Side-chain changes in a minibinder against the Cas9 HNH domain

The target is the HNH domain of the CRISPR-associated endonuclease Cas9 from Campylobacter jejuni subsp. jejuni serotype O:2.

Target sequence: NHSQRAKIEKEQNENYKAKKDAELECEKLGLKINSKNILKLRLFKEQKEFCAYSGEKIKISDLQDEKMLEIDHIYPYSRSFDDSYMNKVLVFTKQNQEKLNQTPFEAFGNDSAKWQKIEVLAKNLPTKKQKRILDKNYKDKEQKNFKDRNL

Starting minibinder: GLSVDDLSPAARSKLAAVIRLFEAVLGPGPPPSEEDAEFMKFAVLSLIFSILNPGSDDDDDESDEAFYRFFDRRMN

Here is the predicted structure of the unmutated complex.
Amino acid sequence: NHSQRAKIEKEQNENYKAKKDAELECEKLGLKINSKNILKLRLFKEQKEFCAYSGEKIKISDLQDEKMLEIDHIYPYSRSFDDSYMNKVLVFTKQNQEKLNQTPFEAFGNDSAKWQKIEVLAKNLPTKKQKRILDKNYKDKEQKNFKDRNL
Amino acid sequence: GLSVDDLSPAARSKLAAVIRLFEAVLGPGPPPSEEDAEFMKFAVLSLIFSILNPGSDDDDDESDEAFYRFFDRRMN
């Protein structure tokens, strides 16, 4: 109906505008215009310019350095096969190297000060990311998912 | 006055997390680093924002933009 078409057209215009705004921001920051850098900028803003696992402020110079930051899968891709936006955060490369094939709790849960920083930042992220970051029982979920896939 | 019971569920959860952060960072021993202090300021400002803006913790772009502008003004 006409009301549904108007909503769809409005959403399409908003998505186009957001994409153009992101491309302009890449240019302003001296970043190559590509999907990876656009995603990094979206995560950077969503995370209020802090690294998700260290609580360190991310500088513009860090964004410009292709080796300084990585987009991490909260649930590791090798275990989850989840490449969705809600499974992604922006982190310093050394944090991802310490995390490897672990969830954030598995990697960092034993370091009290670090874990509390992760928790505070996670509470300022979308609910689905917050739940993944703070999940202490991914092994139980992983076992269930394995059984469901093999059945 | 303001009591914990008057806070939204999200603000109460953030308050608890901020308290745990401060207990972990501000124990016996050396003072927090400059980086820890900067993150602690963010933690307090984000909590204050959630207290002042119930419902802002919903997943939508308008809430995120309002928080960014609030945070930017307090840090600049």

Every structure and outcome described here is a computed prediction, and none has been measured in an experiment.

Trial 1 changes L to H at binder position 21. Following this mutation, the target is predicted to be bound far worse than by the starting design, our reference until a variant improves on it. L21, in the first helix, rests against target Q116, K117 and V120, whereas the histidine variant has no reliable placement on the target. A polar ring probably substitutes poorly for leucine against valine and the hydrocarbon stems of glutamine and lysine.

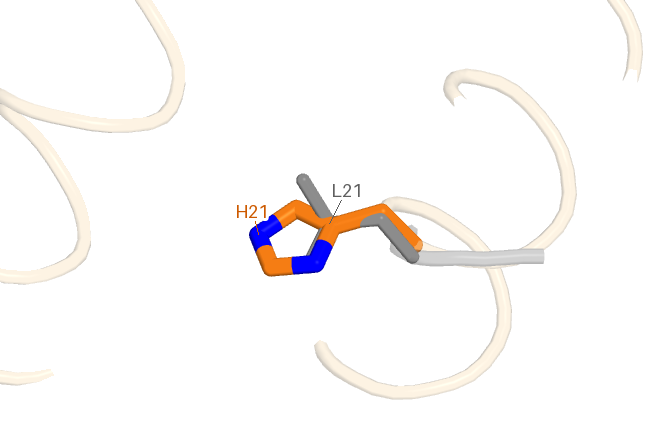
L to H at position 21, with the old binder overlaid on the new pose, the old side chain gray and the new orange; target residues, blue in close-ups, are too distant to appear. The close-ups each come from a single predicted structure, whose polar contacts are dashed; some don't hold up in repeat predictions, and the text doesn't count them.

Trial 2 changes A to I at position 24. What happens to predicted binding is that it drops sharply. The alanine sits against target A113 and Q116, and with isoleucine the binding pose becomes uncertain. Isoleucine branches right beside the backbone, which may be awkward where two helices meet closely.

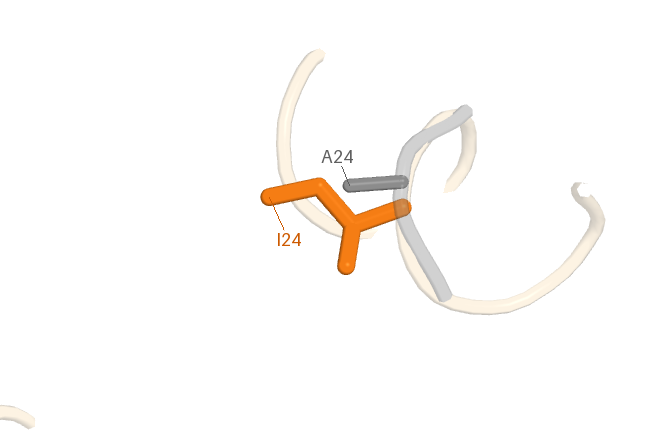
A to I at position 24, with the old binder overlaid on the new pose and no target residue nearby.

Trial 3 changes V to I at position 18. This variant is predicted to bind far less avidly than the reference. The valine only grazes target V120, yet adding one carbon leaves no dependable pose. So slight a contact does not explain so large a loss.

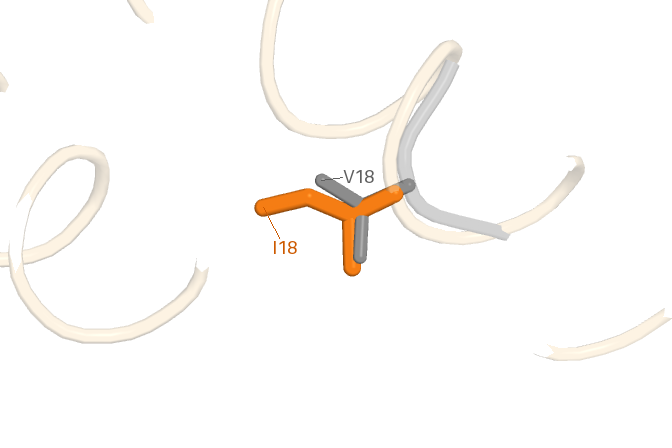
V to I at position 18, with the old binder superimposed on the new pose and no target residue in range.

Trial 4 combines A to R at position 17, V to M at 18 and Y to K at 68. With these in place, predicted binding falls steeply. In the reference, binder A17 lies against target E119 and K123, V18 brushes target V120, and Y68 hydrogen-bonds to target E49. The variant cannot be placed reliably. Longer side chains may crowd the first helix, but no single mutation can be blamed.

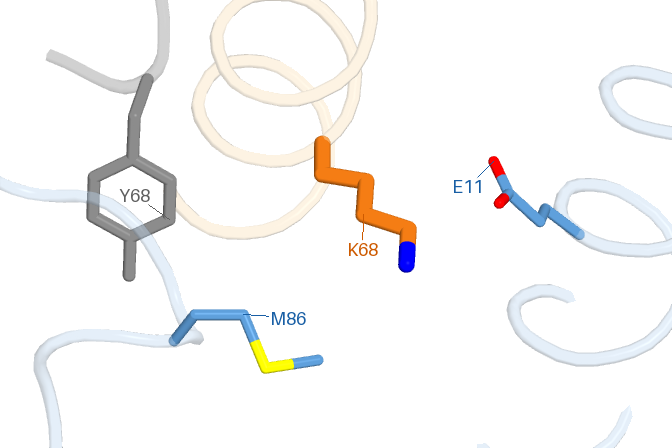
Y to K at position 68, with target E11 and M86 and the old binder overlaid on the new pose.

Trial 5 makes K to Y at position 14, R to L at 20 and F to Q at 67. Following these mutations, the target is expected to be bound about as well as by the reference, which is retained. Y14 keeps the lysine's contact with target K123 and hydrogen bond to N124, and adds packing against V120 and N124. L20 still touches target Q116 but cannot form the salt bridge to E119, and Q67 lets go of target K48. These gains and losses, along with shifts elsewhere, may cancel.

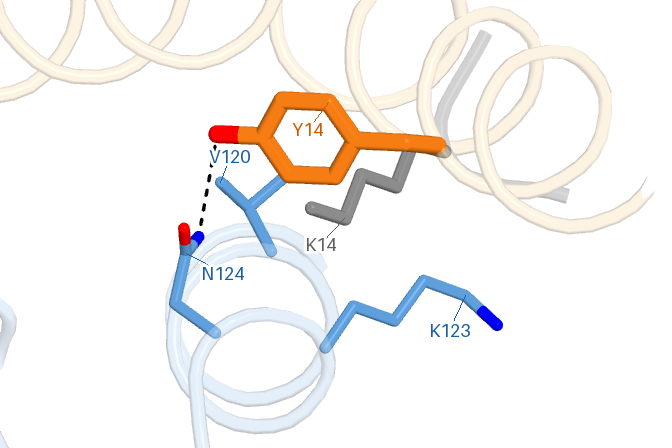
K to Y at position 14, with target V120, K123 and N124.

Trial 6 changes D to Q at position 64, in the third helix. Predicted binding goes up, and this variant becomes the reference. The aspartate only skims target K48, and the glutamine likewise skims E46 and K48. Nearby, binder Y68 gains contact with target K45, and binder F71 shifts from target F50 to K48. Removing a negative charge near target E46 may help the helix settle, though the direct contacts explain little.

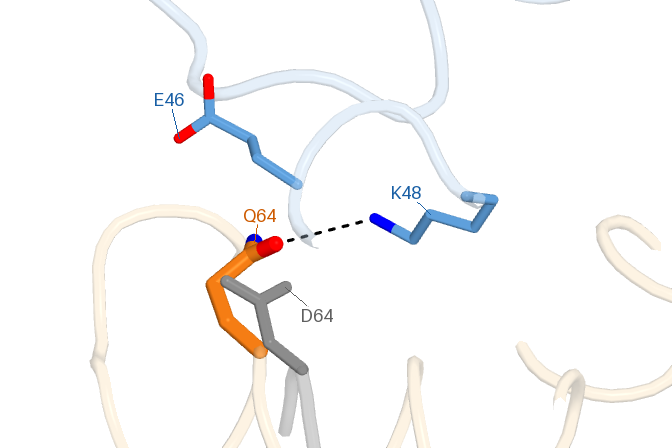
D to Q at position 64, with target E46 and K48.

Trial 7 makes A to F at position 17, E to W at 38 and F to I at 42. The variant is expected to bind far less avidly than the reference. Beforehand, binder E38 touches target F50 and forms a salt bridge with K57, while F42 nestles among target K48, F50, L121 and N124. Afterwards, no trustworthy pose emerges. The lost charge, the altered shape at 42 and a bulky ring at 17 facing target E119 and K123 could each contribute.

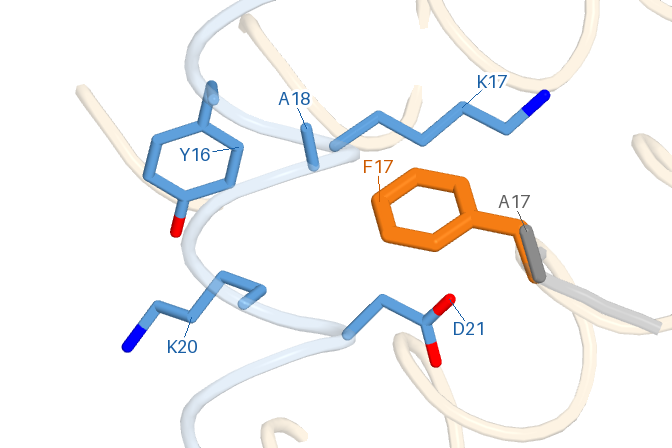
A to F at position 17, with target Y16, K17, A18, K20 and D21 and the old binder overlaid on the new pose.

Trial 8 makes F to W at position 42, S to L at 46 and Q to W at 64. With these in place, modelled binding falls a long way. The pose is uncertain, so only the old contacts guide us. Leucine cannot replace the serine's hydrogen bond to target N124, and tryptophan may be too large for the site F42 fills or for the spot beside target E46 and K48.

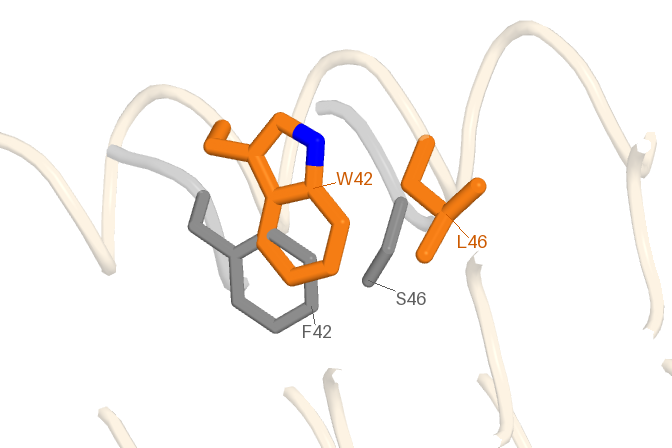
F to W at position 42 and S to L at 46, with the old binder overlaid on the new pose and no target residue nearby.

Trial 9 makes S to I at position 13, E to D at 38 and F to D at 39. Following these mutations, the target is predicted to be bound far worse. Binder F39 normally spreads across target F50, G55, K117, V120 and L121, and the variant finds no convincing placement. Burying aspartate on that largely nonpolar patch would probably be costly, since a charge must shed its water. Losing the serine's hydrogen bond to target K123, or shortening the acid that reaches target K57, may also matter.

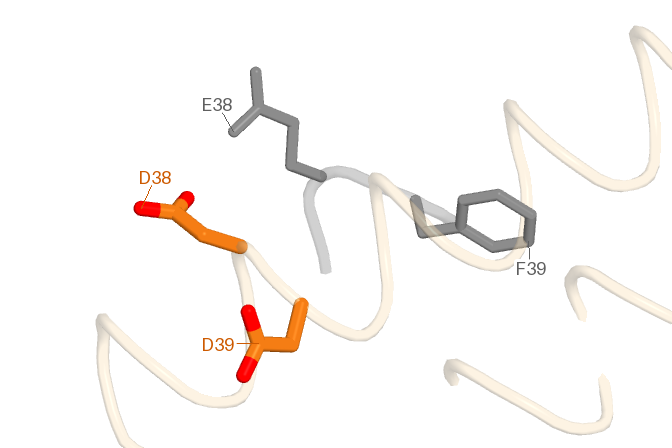
F to D at position 39 and E to D at 38, with the old binder overlaid on the new pose and no target residue in range.

Trial 10 changes K to L at position 14. Predicted binding goes up slightly, and the mutation joins Q64 in the reference. The lysine lies against target K123 and hydrogen-bonds to N124, whereas the leucine only brushes V120, K123 and N124. The contacts alone do not explain a gain, but removing a positive charge beside a target lysine may be worth a little more than the lost bond.

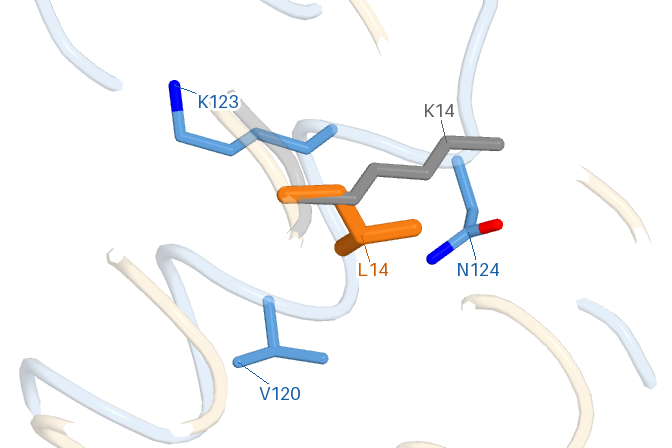
K to L at position 14, with target V120, K123 and N124.

Trial 11 changes S to D at position 13. This variant is expected to bind about as well as the reference, so it is set aside. The serine's hydrogen bond to target K123 becomes a salt bridge with added packing, while contacts elsewhere fade, including binder D59's bond to the backbone of target T127. Salt bridges near a surface often bring little net benefit, because water already stabilizes both charges.

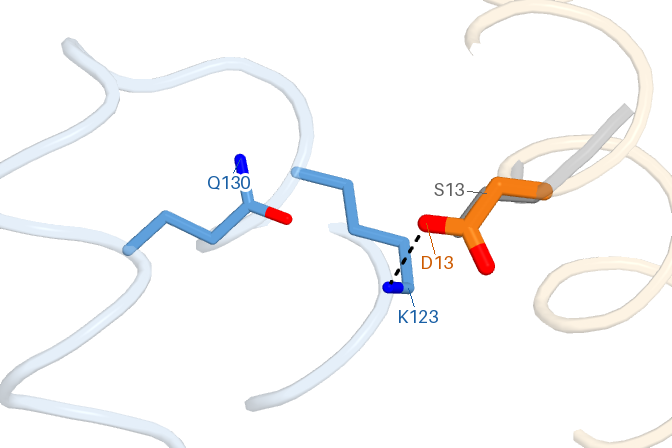
S to D at position 13, with target K123 and Q130.

Trial 12 makes R to S at position 20, F to Y at 42 and Y to H at 68. With these in place, predicted binding falls sharply. S20 keeps contact with target Q116 but loses the bridge to E119, and H68 no longer holds target K45 or E49. Y42 stays on target K48 and F50 and hydrogen-bonds to N124, but trades L121 for V120. Its hydroxyl may push the ring out of a snug fit, though the mutations are not tested separately.

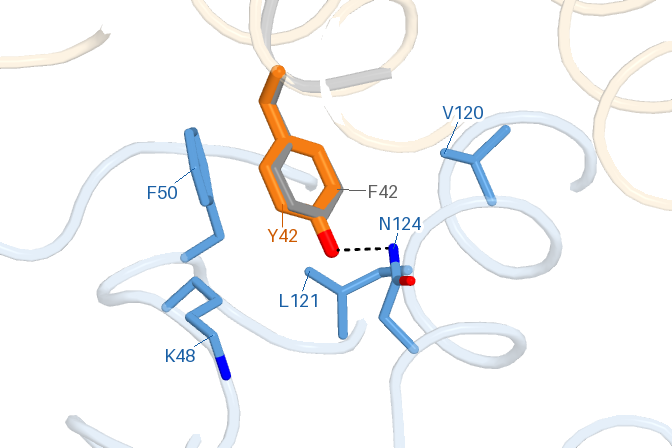
F to Y at position 42, with target K48, F50, V120, L121 and N124.

Trial 13 changes A to R at position 43. Following this mutation, the target is expected to be bound far worse. The alanine makes only glancing contact with target V120, and the arginine variant has no well-defined pose. A light contact need not mean spare room: a long, charged side chain may fit badly beside this nonpolar residue.

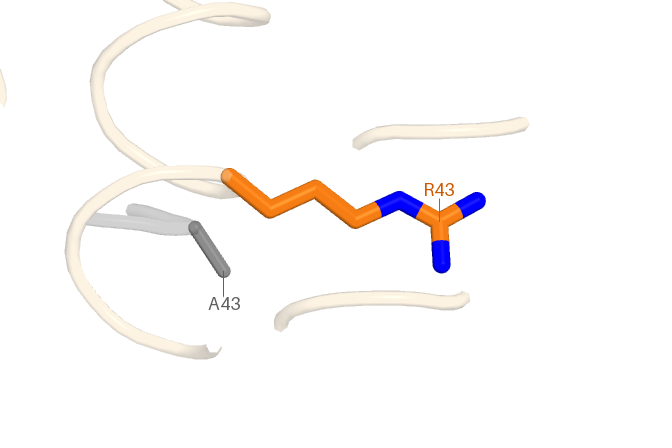
A to R at position 43, with the old binder superimposed on the new pose and no target residue nearby.

Trial 14 makes F to Q at position 39, F to D at 42 and Q to K at 64. What happens to computed binding is that it goes down steeply. Both rings covering target F50 and L121 give way to polar groups, and a positive charge replaces the glutamine that now hydrogen-bonds to target K48. No reliable pose remains. Lost hydrophobic packing is a plausible cause, with charge repulsion possibly adding to it.

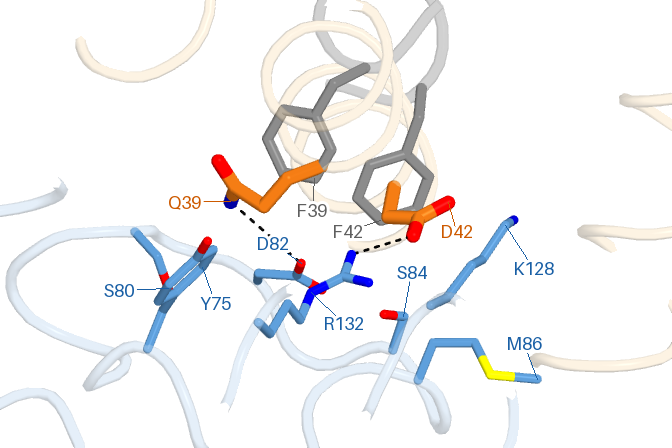
F to Q at position 39 and F to D at 42, with target Y75, S80, D82, S84, M86, K128 and R132 and the old binder overlaid on the new pose.

Trial 15 makes S to D at position 13, D to V at 58 and D to R at 72. The variant is predicted to bind more avidly than the reference, and all three mutations are carried forward. D13 forms a salt bridge with target K123. In the binder's loop, D58 only grazes target L125 and P126, whereas V58 settles against both and against N124. R72 turns a like-charge encounter with target E49 into a salt bridge. Each change looks chemically suitable, but this trial cannot divide the credit.

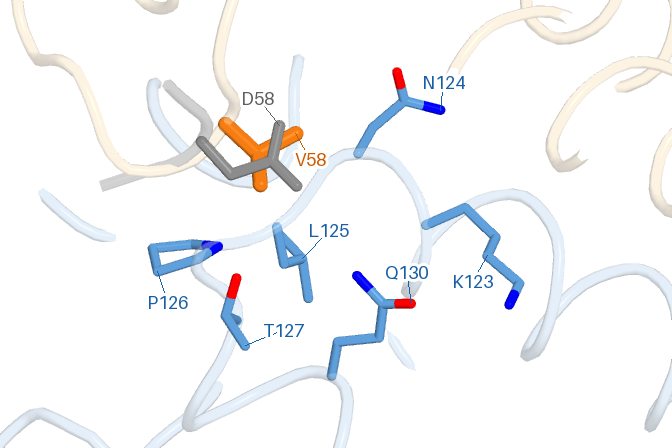
D to V at position 58, with target K123, N124, L125, P126, T127 and Q130.

Trial 16 changes Y to D at position 68. With this in place, predicted binding stays about level, and the reference keeps its tyrosine. That ring lies along target K45, K48 and E49 and hydrogen-bonds to E49. Aspartate instead forms a salt bridge with K48, while binder R72 loses its bridge to E49. This patch of mixed charges seems to accept either arrangement.

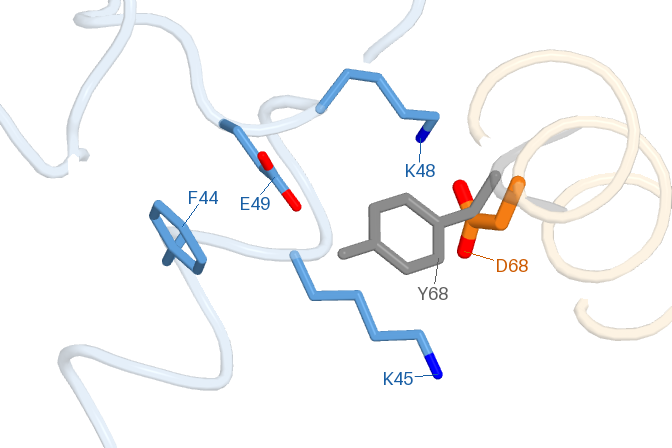
Y to D at position 68, with target F44, K45, K48 and E49.

Trial 17 changes V back to D at position 58. Following this mutation, the target is predicted to be bound worse, so valine stays. Close packing against target N124, L125 and P126 gives way to marginal contacts, and binder D59 and Q64 lose hydrogen bonds to the target. This reversal isolates a contribution from valine, probably because a nonpolar side chain suits leucine and proline better than an acid does.

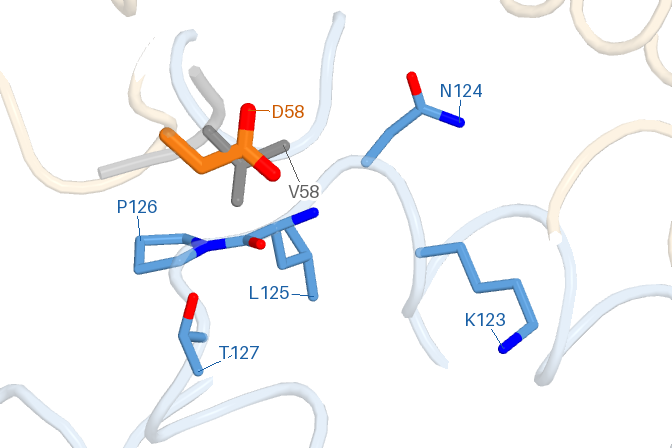
V to D at position 58, with target K123, N124, L125, P126 and T127.

Trial 18 makes R to S at position 20, A to M at 24 and E to I at 38. Predicted binding stays roughly where it is, and the reference is unchanged. S20 gives up the bridge to target E119 and scarcely reaches Q116. M24 adds target S112 to the alanine's contacts, and I38 touches target F50 as glutamate does. Flexible methionine may fit at 24 where isoleucine does not. Tolerance of S20 also points toward positions 42 or 68 in trial 12, although compensation here is possible.

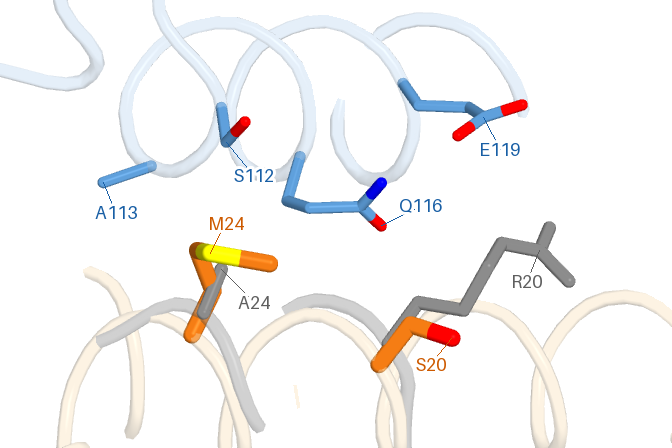
A to M at position 24 and R to S at 20, with target S112, A113, Q116 and E119.

The best design overall comes from trial 15 and is predicted to bind far better than the start. It carries D13, L14, V58, Q64 and R72.

Final sequence: GLSVDDLSPAARDLLAAVIRLFEAVLGPGPPPSEEDAEFMKFAVLSLIFSILNPGSDVDDDESQEAFYRFFRRRMN

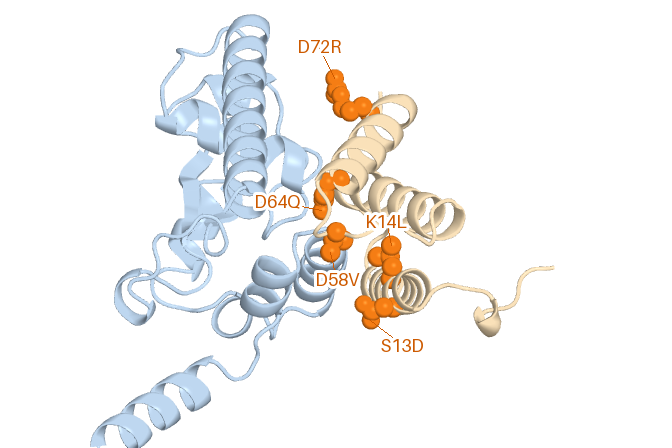
The whole final complex, with the target pale blue, the binder pale orange and side chains that differ from the start as orange spheres.

The predictions favor a hydrophobic center, with binder L21, F39 and F42 together covering target F50, V120 and L121. Histidine at 21 is very costly on its own, and every variant altering either phenylalanine fares far worse, though always alongside other mutations. Beside this center, keep binder V18 and A43, where the larger replacements tried do badly, and avoid isoleucine at 24. Alanine is also the safer choice at 17, on evidence from combined mutations only.

Around the edge, the predictions favor nonpolar valine at 58 against target L125 and P126, neutral glutamine over aspartate at 64 and, slightly, leucine over lysine at 14. Binder positions 13, 20, 38 and 68 allow some variation. Binder D13, R20, D36 and R72 pair with target K123, E119, K117 and E49 respectively, but D13 alone leaves predicted binding about level, and the other pairs are never tested singly. The best-supported approach is to preserve the close nonpolar fit and remove poorly placed charges at its rim.